Substitutions in a nanobody designed against a Trinickia glutaredoxin family protein

The target is a glutaredoxin family protein from Trinickia, possibly a single domain of the full protein. The site comprises a short helix, the loops beside it and neighboring strands, and it mixes nonpolar side chains with acidic ones. The binder is a nanobody (VHH) of 118 residues.

Target sequence: MDASRAPRLTLYGRAWCHLCDDMRAELEPLLAEFGAQVTLVDVDTDPVLEALYNELVPVLVCEGVELCHYRLDAARVRAALAIRAARI

Starting nanobody: QVQLQESGGGLVQAGGSLRLSCAGSGRTLSDYVMAWFRQAPGKEREFVSSISANGGRTVYRDSVKGRFTIARDNAANAVYLQMNSLKPEDTAVYYCAAYDSAERRSYWGQGTQVTVSS

A model of the two together, with the target as the first chain:
């Protein structure tokens, strides 16, 4: 499978963030189930990200669509990943 | 790799309106968080507004809330800033920026001057 076509998630977070750690841990089994990847991005490293996401982290985004923030919404994440997997 | 070009700046009377445009080239903007920043002479660059990649989340600097509106048109590969009720303190060079999550970096335009006279 072409890696550029695999489901890609971005998790916007920051260091020393309990909610960020929790969301990452809860996300791992879903990533494994669908063969998906997540990119971890620290919002404090870029002023554009900080301006958008500072008060919202953790924020989980798939292909530009925000799926959830603060807490994982497993049903919404699973639905988004299933839609991407069906396109393959 | 993406290049950004702002336009739509100019001289306007206080209370007037301008619409800034930010055109992207080299790459589609559809996956980028987009933002507007501004810089007045002798001051640090400051945040104005941002919009998520799908357009569902917007943020505004408190001093522009209710007066400025950010929007994106992914089909046109562009982002806009509608500025209403302009004040002399809005005078600045306005910059468009794009965040690329895959490269983990921002790209910036050259800026467009907005001057608000009293």
């Amino acid at each position: 499978m072409d890696a550029s076509r695999a489901p890609r998630l971005t998790l916007y977070g920051r260091a020393w963030c309990h909610l960020c750690d929790d969301m990452r841990a809860e996300l791992e089994p879903l990533l494994a189930e669908f063969g998906a990847q997540v990119t971890l991005v620290d919002v404090d490293t870029d002023p554009v990200l900080e301006a958008l996401y500072n008060e919202l982290v953790p924020v989980l985004v798939c292909e530009g669509v925000e799926l959830c923030h603060y807490r994982l919404d497993a049903a919404r994440v699973r639905a988004a990943l299933a839609i991407r997997a069906a396109r393959i | 790799q993406v290049q950004l070009q702002e336009s739509g700046g100019g001289l306007v009377q206080a209370g007037g309106s301008l619409r800034l445009s930010c055109a992207g080239s080299g790459r589609t903007l559809s996956d980028y968080v987009m933002a507007w920043f501004r810089q007045a002479p002798g001051k640090e660059r400051e945040f104005v507004s941002s919009i998520s990649a799908n357009g569902g989340r917007t943020v505004y600097r408190d001093s522009v809330k209710g007066r400025f509106t950010i929007a994106r048109d992914n089909a046109a590969n562009a982002v806009y800033l509608q500025m209403n009720s302009l004040k002399p303190e809005d005078t600045a060079v306005y910059y468009c920026a794009a965040y690329d999550s895959a490269e983990r970096r921002s790209y910036w335009g050259q800026g467009t001057q907005v001057t608000v006279s009293s």

Numbering runs sequentially along each chain and follows no antibody scheme. All structures and binding effects here come from computation, not experiment. Each mutant is made from, and compared with, the parent, meaning the best design up to that point. Substitutions are always in the nanobody.

In the starting model, the nanobody's CDR1, CDR3 and framework cover a nonpolar stretch of the target that includes P47, V48, L49, A51 and L52. CDR2 extends from target L52 toward G64 and E66.

1. S106G is much less likely to bind, by the model. In the parent, S106 of CDR3 hydrogen-bonds to target D46, a natural pairing of hydroxyl and carboxylate. Glycine removes the hydroxyl and makes the backbone more flexible, and either change could explain why the mutant cannot be placed reliably on the target. Serine stays.

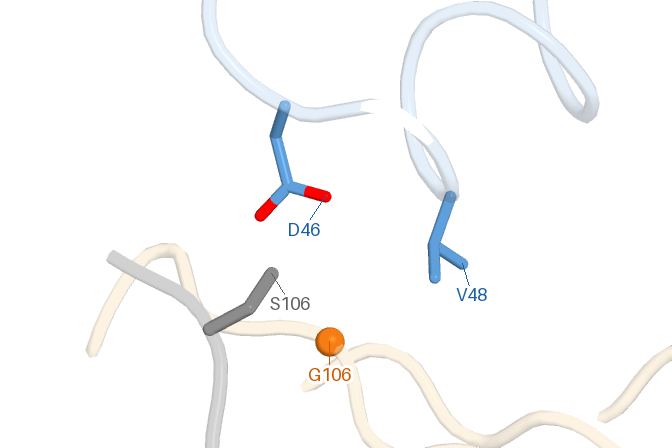
S106G beside target D46 and V48, with the old side chain gray, the new one orange and target residues blue, as in all close-ups. Each close-up shows one of several predicted models, with close polar atoms joined by dashes; some don't hold up in repeat predictions, and the text doesn't count them.

2. A53Q is predicted to stabilize the complex. A53 of CDR2 only rests against target G64. Glutamine keeps that contact and reaches far enough to hydrogen-bond with target Y12 and Y53. Its amide can both donate and accept hydrogen bonds, which suits tyrosine hydroxyls and probably accounts for the gain. This mutant becomes the parent.

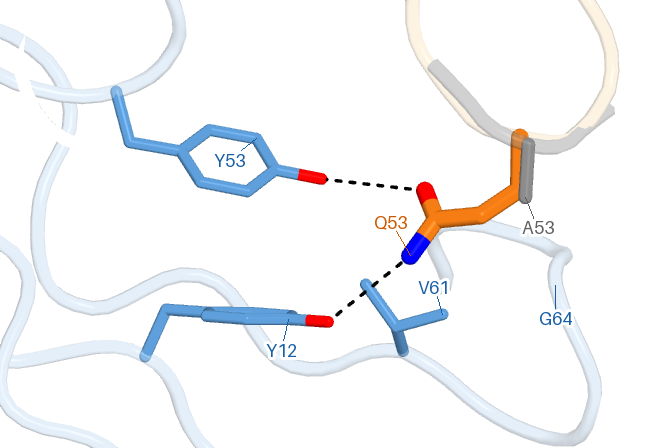
A53Q with target Y12, Y53, V61 and G64.

3. S106G, now made alongside Q53, is again expected to hurt badly. In this parent, S106 holds target D46 through a backbone hydrogen bond as well as its side chain. The glycine mutant has no dependable binding geometry, so the added bonds in CDR2 apparently cannot compensate. The parent is unchanged.

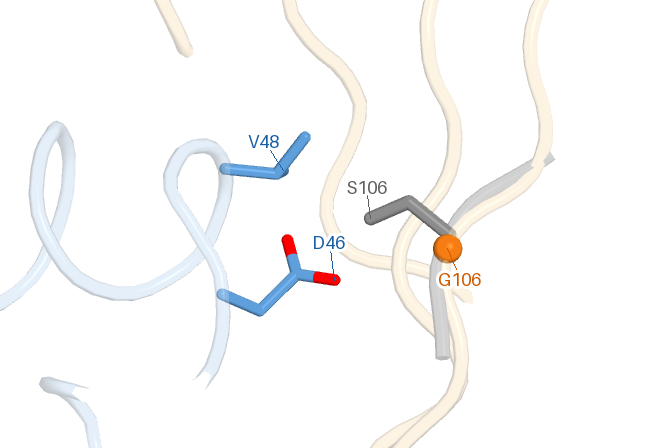
S106G laid onto the earlier design's pose, with target D46 and V48.

4. R57F is predicted to destabilize the complex severely. R57 of CDR2 lays its aliphatic stem against target L52 and L56 and forms a salt bridge with target E66. Phenylalanine could supply nonpolar surface, but it has neither the charge nor the flexibility, a likely reason that the model finds no convincing placement. Arginine is retained.

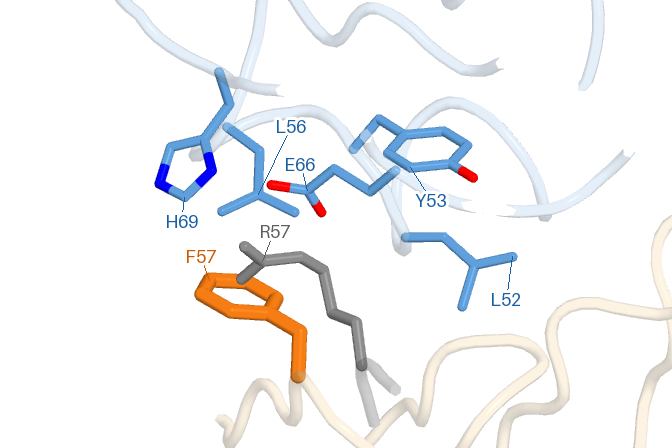
R57F with target L52, Y53, L56, E66 and H69.

5. N54D is expected to help. In the current parent, N54 of CDR2 only grazes target G64 and V65, whereas aspartate hydrogen-bonds to the backbone of target E66. A carboxylate is a good acceptor for a backbone NH, and this seems to outweigh any cost of bringing negative charge near a glutamate. D54 is carried forward.

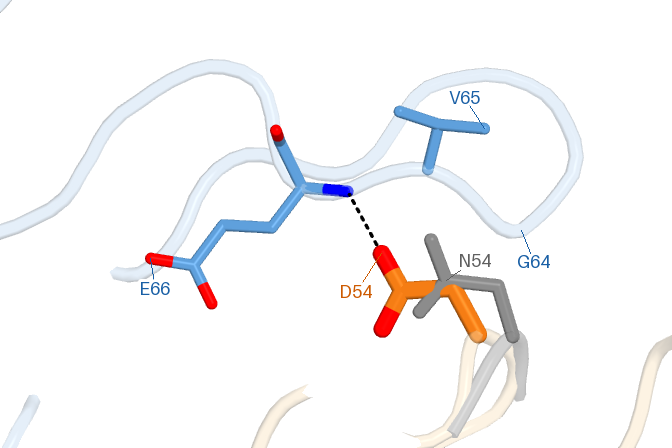
N54D with target G64, V65 and E66.

6. With S101G, the nanobody is less likely to bind, by the model. S101 of CDR3 lightly brushes target T10, Y12, T39 and V41, and glycine makes no lasting contact. Elsewhere, nanobody V33 leaves target L49, Q53 loses its bond to target Y12, and D54 loses its bond to the target E66 backbone. A looser CDR3 may unsettle the wider interface. The substitution is dropped.

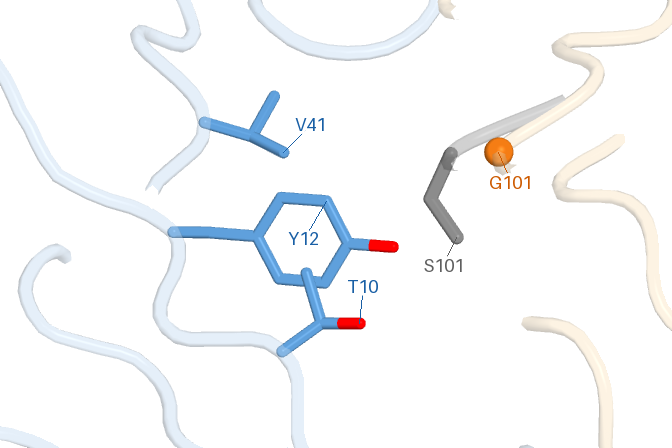
S101G with target T10, Y12 and V41.

7. A large destabilization is predicted for S52Y. S52 of CDR2 makes only glancing contact with target L52, and the tyrosine mutant yields no trustworthy arrangement of the two proteins. Light contact need not mean free space: the ring may crowd the target helix or distort CDR2. The parent keeps serine.

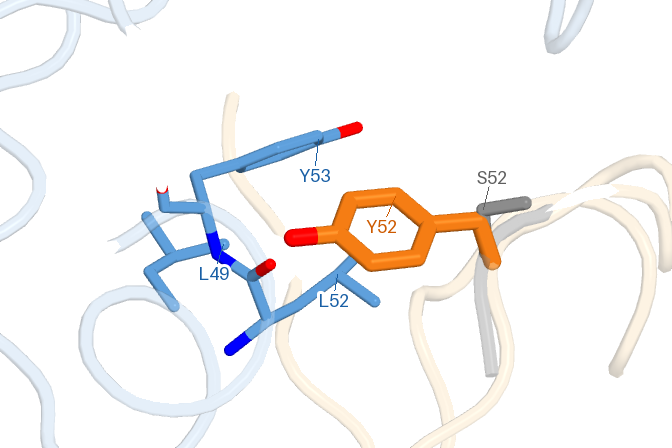
S52Y laid onto the earlier design's pose, with target L49, L52 and Y53.

8. Y99F is more likely to bind, by the model. Y99 of CDR3 lies against target V41, D46, V48 and L49, and phenylalanine keeps these contacts while adding target Y12. Nanobody V59 gains contact with target A51, while A35 and S50 move off target V48 and L52, respectively. The largely nonpolar surroundings may favor a ring without a hydroxyl. F99 enters the parent.

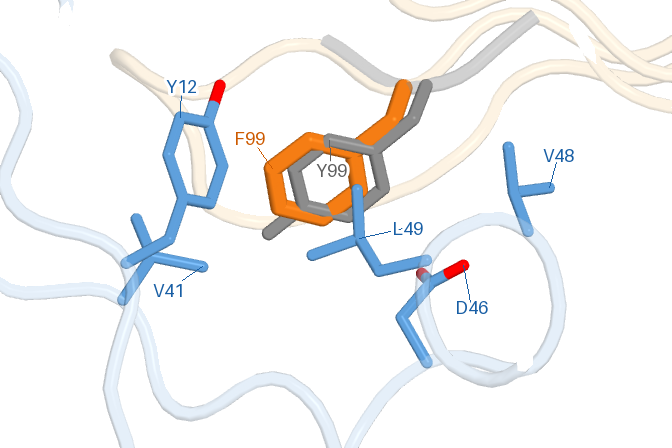
Y99F with target Y12, V41, D46, V48 and L49.

9. V33I is expected to hurt. V33 of CDR1 nestles among target V48, L49, L52 and Y53, and isoleucine trades L49 for Y12. Nanobody A35 and S50 regain target V48 and L52, but Q53 loses its bond to target Y53, V59 leaves target A51, and F99 leaves target Y12. The extra carbon seems to displace neighbors in an already filled space. Valine remains.

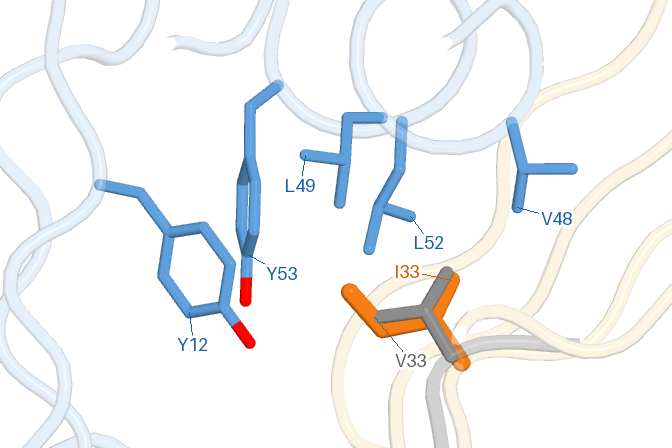
V33I with target Y12, V48, L49, L52 and Y53.

10. S101V is predicted to destabilize the complex strongly. In this parent, S101 touches target T10 and hydrogen-bonds to it, and valine keeps only the touch. Nanobody A35 and S50 pick up target V48 and L52, but the Q53 bond to target Y53 and the F99 contact with target Y12 disappear. The branched side chain may be too bulky beside the target's strands. It is not adopted.

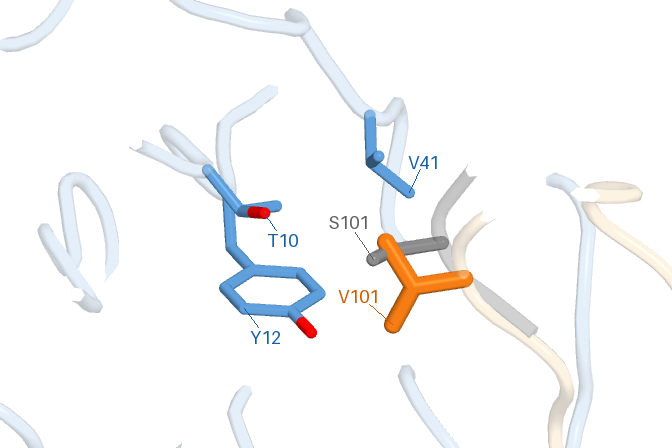
S101V with target T10, Y12 and V41.

11. D31M is far less likely to bind, by the model, which cannot settle on a position for the mutant. D31 of CDR1 sits at the fringe of target R8, E63 and G64. Such faint contacts do not explain so large an effect, although methionine does remove a negative charge near the target's arginine. Aspartate is kept.

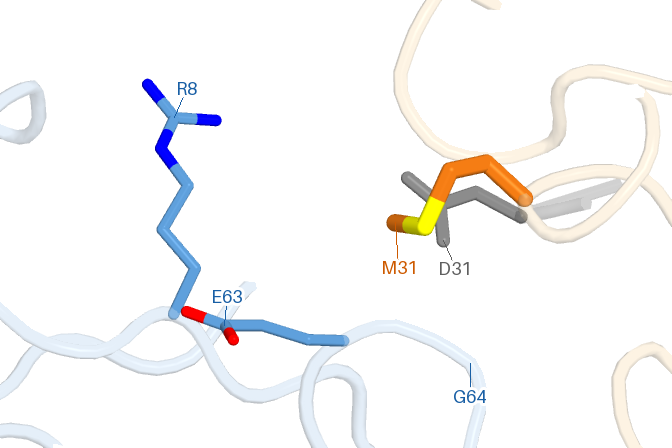
D31M with target R8, E63 and G64.

12. F99L is expected to hurt greatly. Leucine retains target V48 and L49 but gives up Y12, V41 and D46. Nanobody R57 and S101 gain contacts with target Y53 and V41, respectively. However, F37 leaves target P47, R104 loses its bond to the target L40 backbone, and S106 loses its backbone bond to target D46. Leucine is probably too small to span the surface that the ring covers. F99 stays.

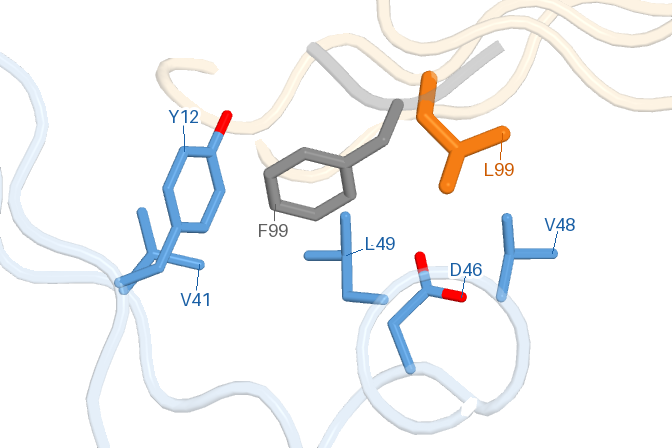
F99L with target Y12, V41, D46, V48 and L49.

13. F99I is also predicted to destabilize the complex, though less severely. Isoleucine likewise reaches only target V48 and L49. Nanobody A35 and R57 gain target V48 and Y53, and S101 bonds to target Y12. Against this, framework F37 and F47 leave target P47 and A51, and the S106 backbone bond to target D46 goes. Hydrophobicity alone appears insufficient here, so the ring is retained.

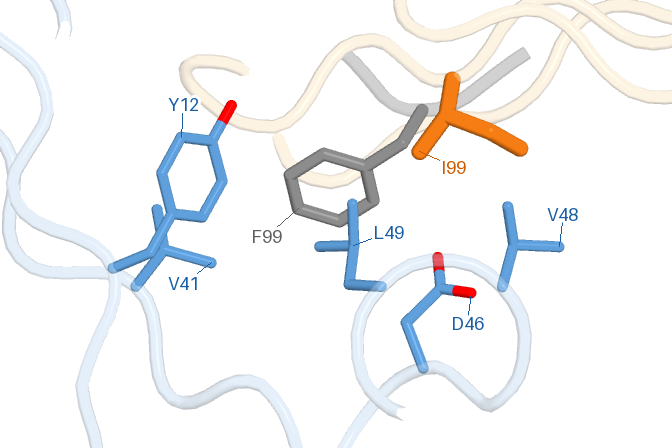
F99I with target Y12, V41, D46, V48 and L49.

14. For A35V, the model makes binding much less likely. A35 of CDR1 is only just in contact with target V48. Valine might seem a way to tighten that contact, yet no reliable complex emerges. Its added methyl groups may crowd either the target or adjacent nanobody side chains. Alanine remains.

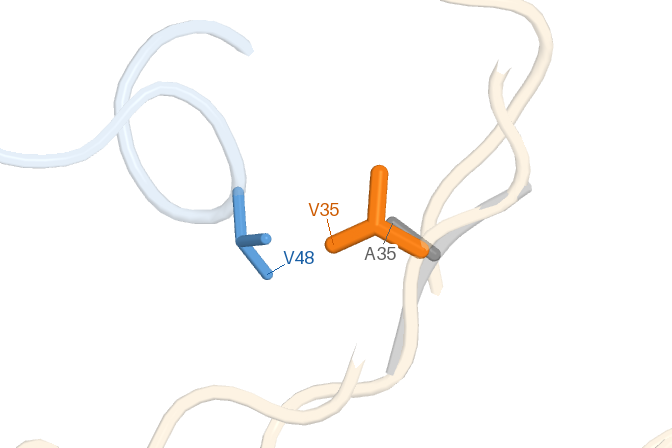
A35V laid onto the earlier design's pose, with target V48.

15. S101A is expected to help. Alanine still rests against target T10 but gives up the serine's hydrogen bond to it, so the contacts alone do not explain the gain. Taken with the glycine and valine mutants, the result suggests that this position wants a small side chain that restrains the backbone without crowding, and that the hydroxyl is dispensable. This mutant is the new parent.

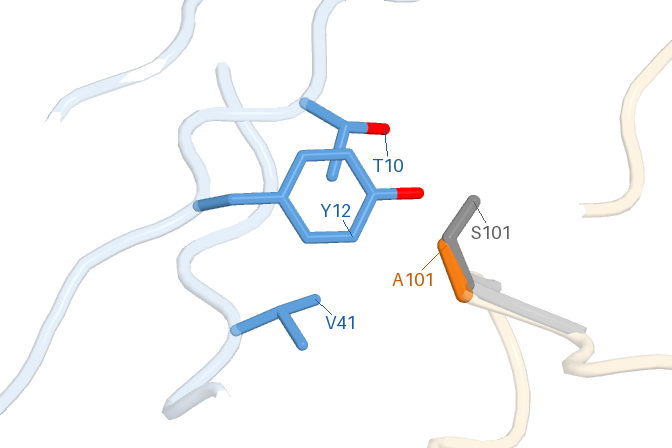
S101A with target T10, Y12 and V41.

16. S30N is predicted to leave stability about the same. Serine and asparagine at this CDR1 position both merely skim target G64. One small polar residue replaces another at the rim of the interface, where there is presumably little to gain or lose. The parent keeps S30.

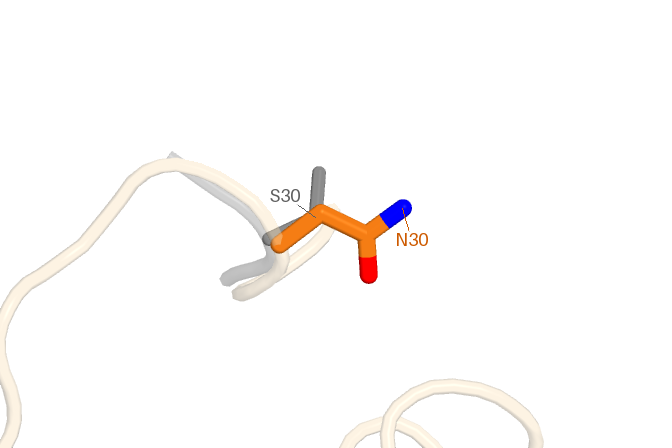
S30N, with no target residue close enough to be drawn.

17. D54Y is predicted to destabilize the complex sharply. D54 makes a backbone-to-backbone hydrogen bond with target G64 and also bonds to the target E66 backbone, whereas tyrosine simply leans on G64. Nanobody S50 gains target L52, but D31 loses a salt bridge to target R8, V33 leaves target Y53, and Q53 loses its bond to target Y12. A bulky ring seems a poor partner for this exposed backbone. D54 stays.

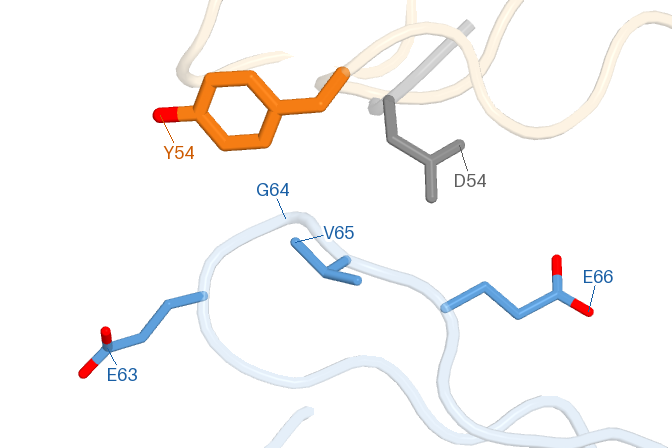
D54Y with target E63, G64, V65 and E66.

18. S106G, repeated in the current parent, is once more expected to hurt badly. Serine still engages target D46 through backbone and side chain, and without it the model gives no credible complex. The same result in different parents points to S106 as an anchor for CDR3, and it is kept.

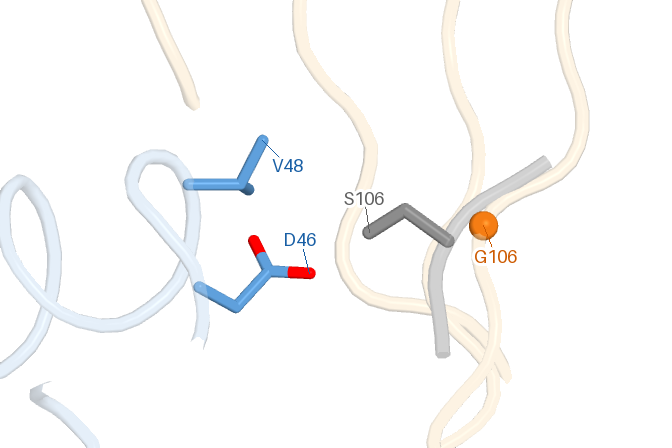
S106G with target D46 and V48.

19. The reversion F99Y is about as likely to bind as its parent, by the model. Tyrosine keeps target V41, D46, V48 and L49 and loses Y12. The earlier advantage of phenylalanine is therefore uncertain or depends on the surrounding sequence, and the ring itself appears to matter more than the hydroxyl. F99 is left in place.

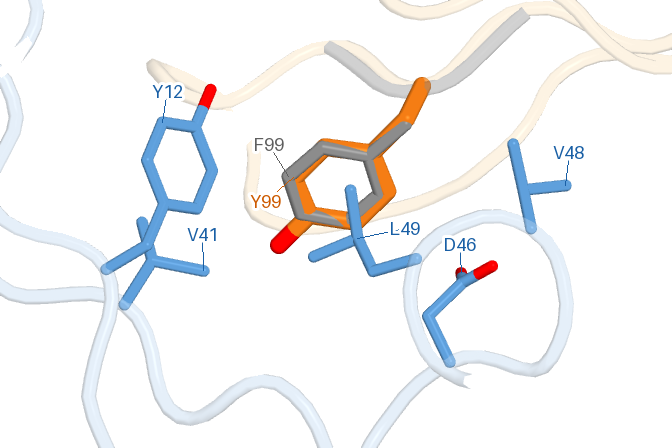
F99Y with target Y12, V41, D46, V48 and L49.

The best design overall is A53Q/N54D/Y99F/S101A. By the model it is far more likely to bind than the starting nanobody, although its interface is predicted with only moderate confidence.

Final nanobody: QVQLQESGGGLVQAGGSLRLSCAGSGRTLSDYVMAWFRQAPGKEREFVSSISQDGGRTVYRDSVKGRFTIARDNAANAVYLQMNSLKPEDTAVYYCAAFDAAERRSYWGQGTQVTVSS

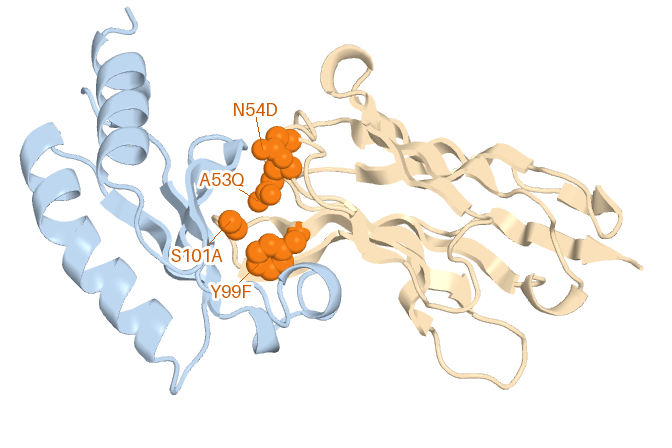
The whole final complex, with the target pale blue, the nanobody pale orange and side chains that differ from the start shown as orange spheres.

Against this target, the predictions favor a snug nonpolar center surrounded by specific polar contacts. The center needs an aromatic ring at nanobody position 99, over target V41, D46, V48 and L49, and valine at 33, against target L49, L52 and Y53. Nanobody F37, F47, V59 and W108 complete the cover of target P47, V48, A51 and L52, although none of them was varied.

Around the center, the models favor serine at nanobody position 106 for target D46, glutamine at 53 for target Y12 and Y53, and aspartate at 54 for the target backbone at G64 and E66. They also favor arginine at 57, which pairs with target E66 and bonds to H69, and aspartate at 31, which pairs with target R8. The untested nanobody R104 adds a bond to the target L40 backbone. Position 101 does best with alanine, beside target T10, while position 30 tolerates serine or asparagine.

The predictions disfavor added bulk at nanobody positions 33, 35, 52, 54 and 101, glycine at 101 or 106, leucine or isoleucine at 99, and nonpolar replacements for the charges at 31 and 57.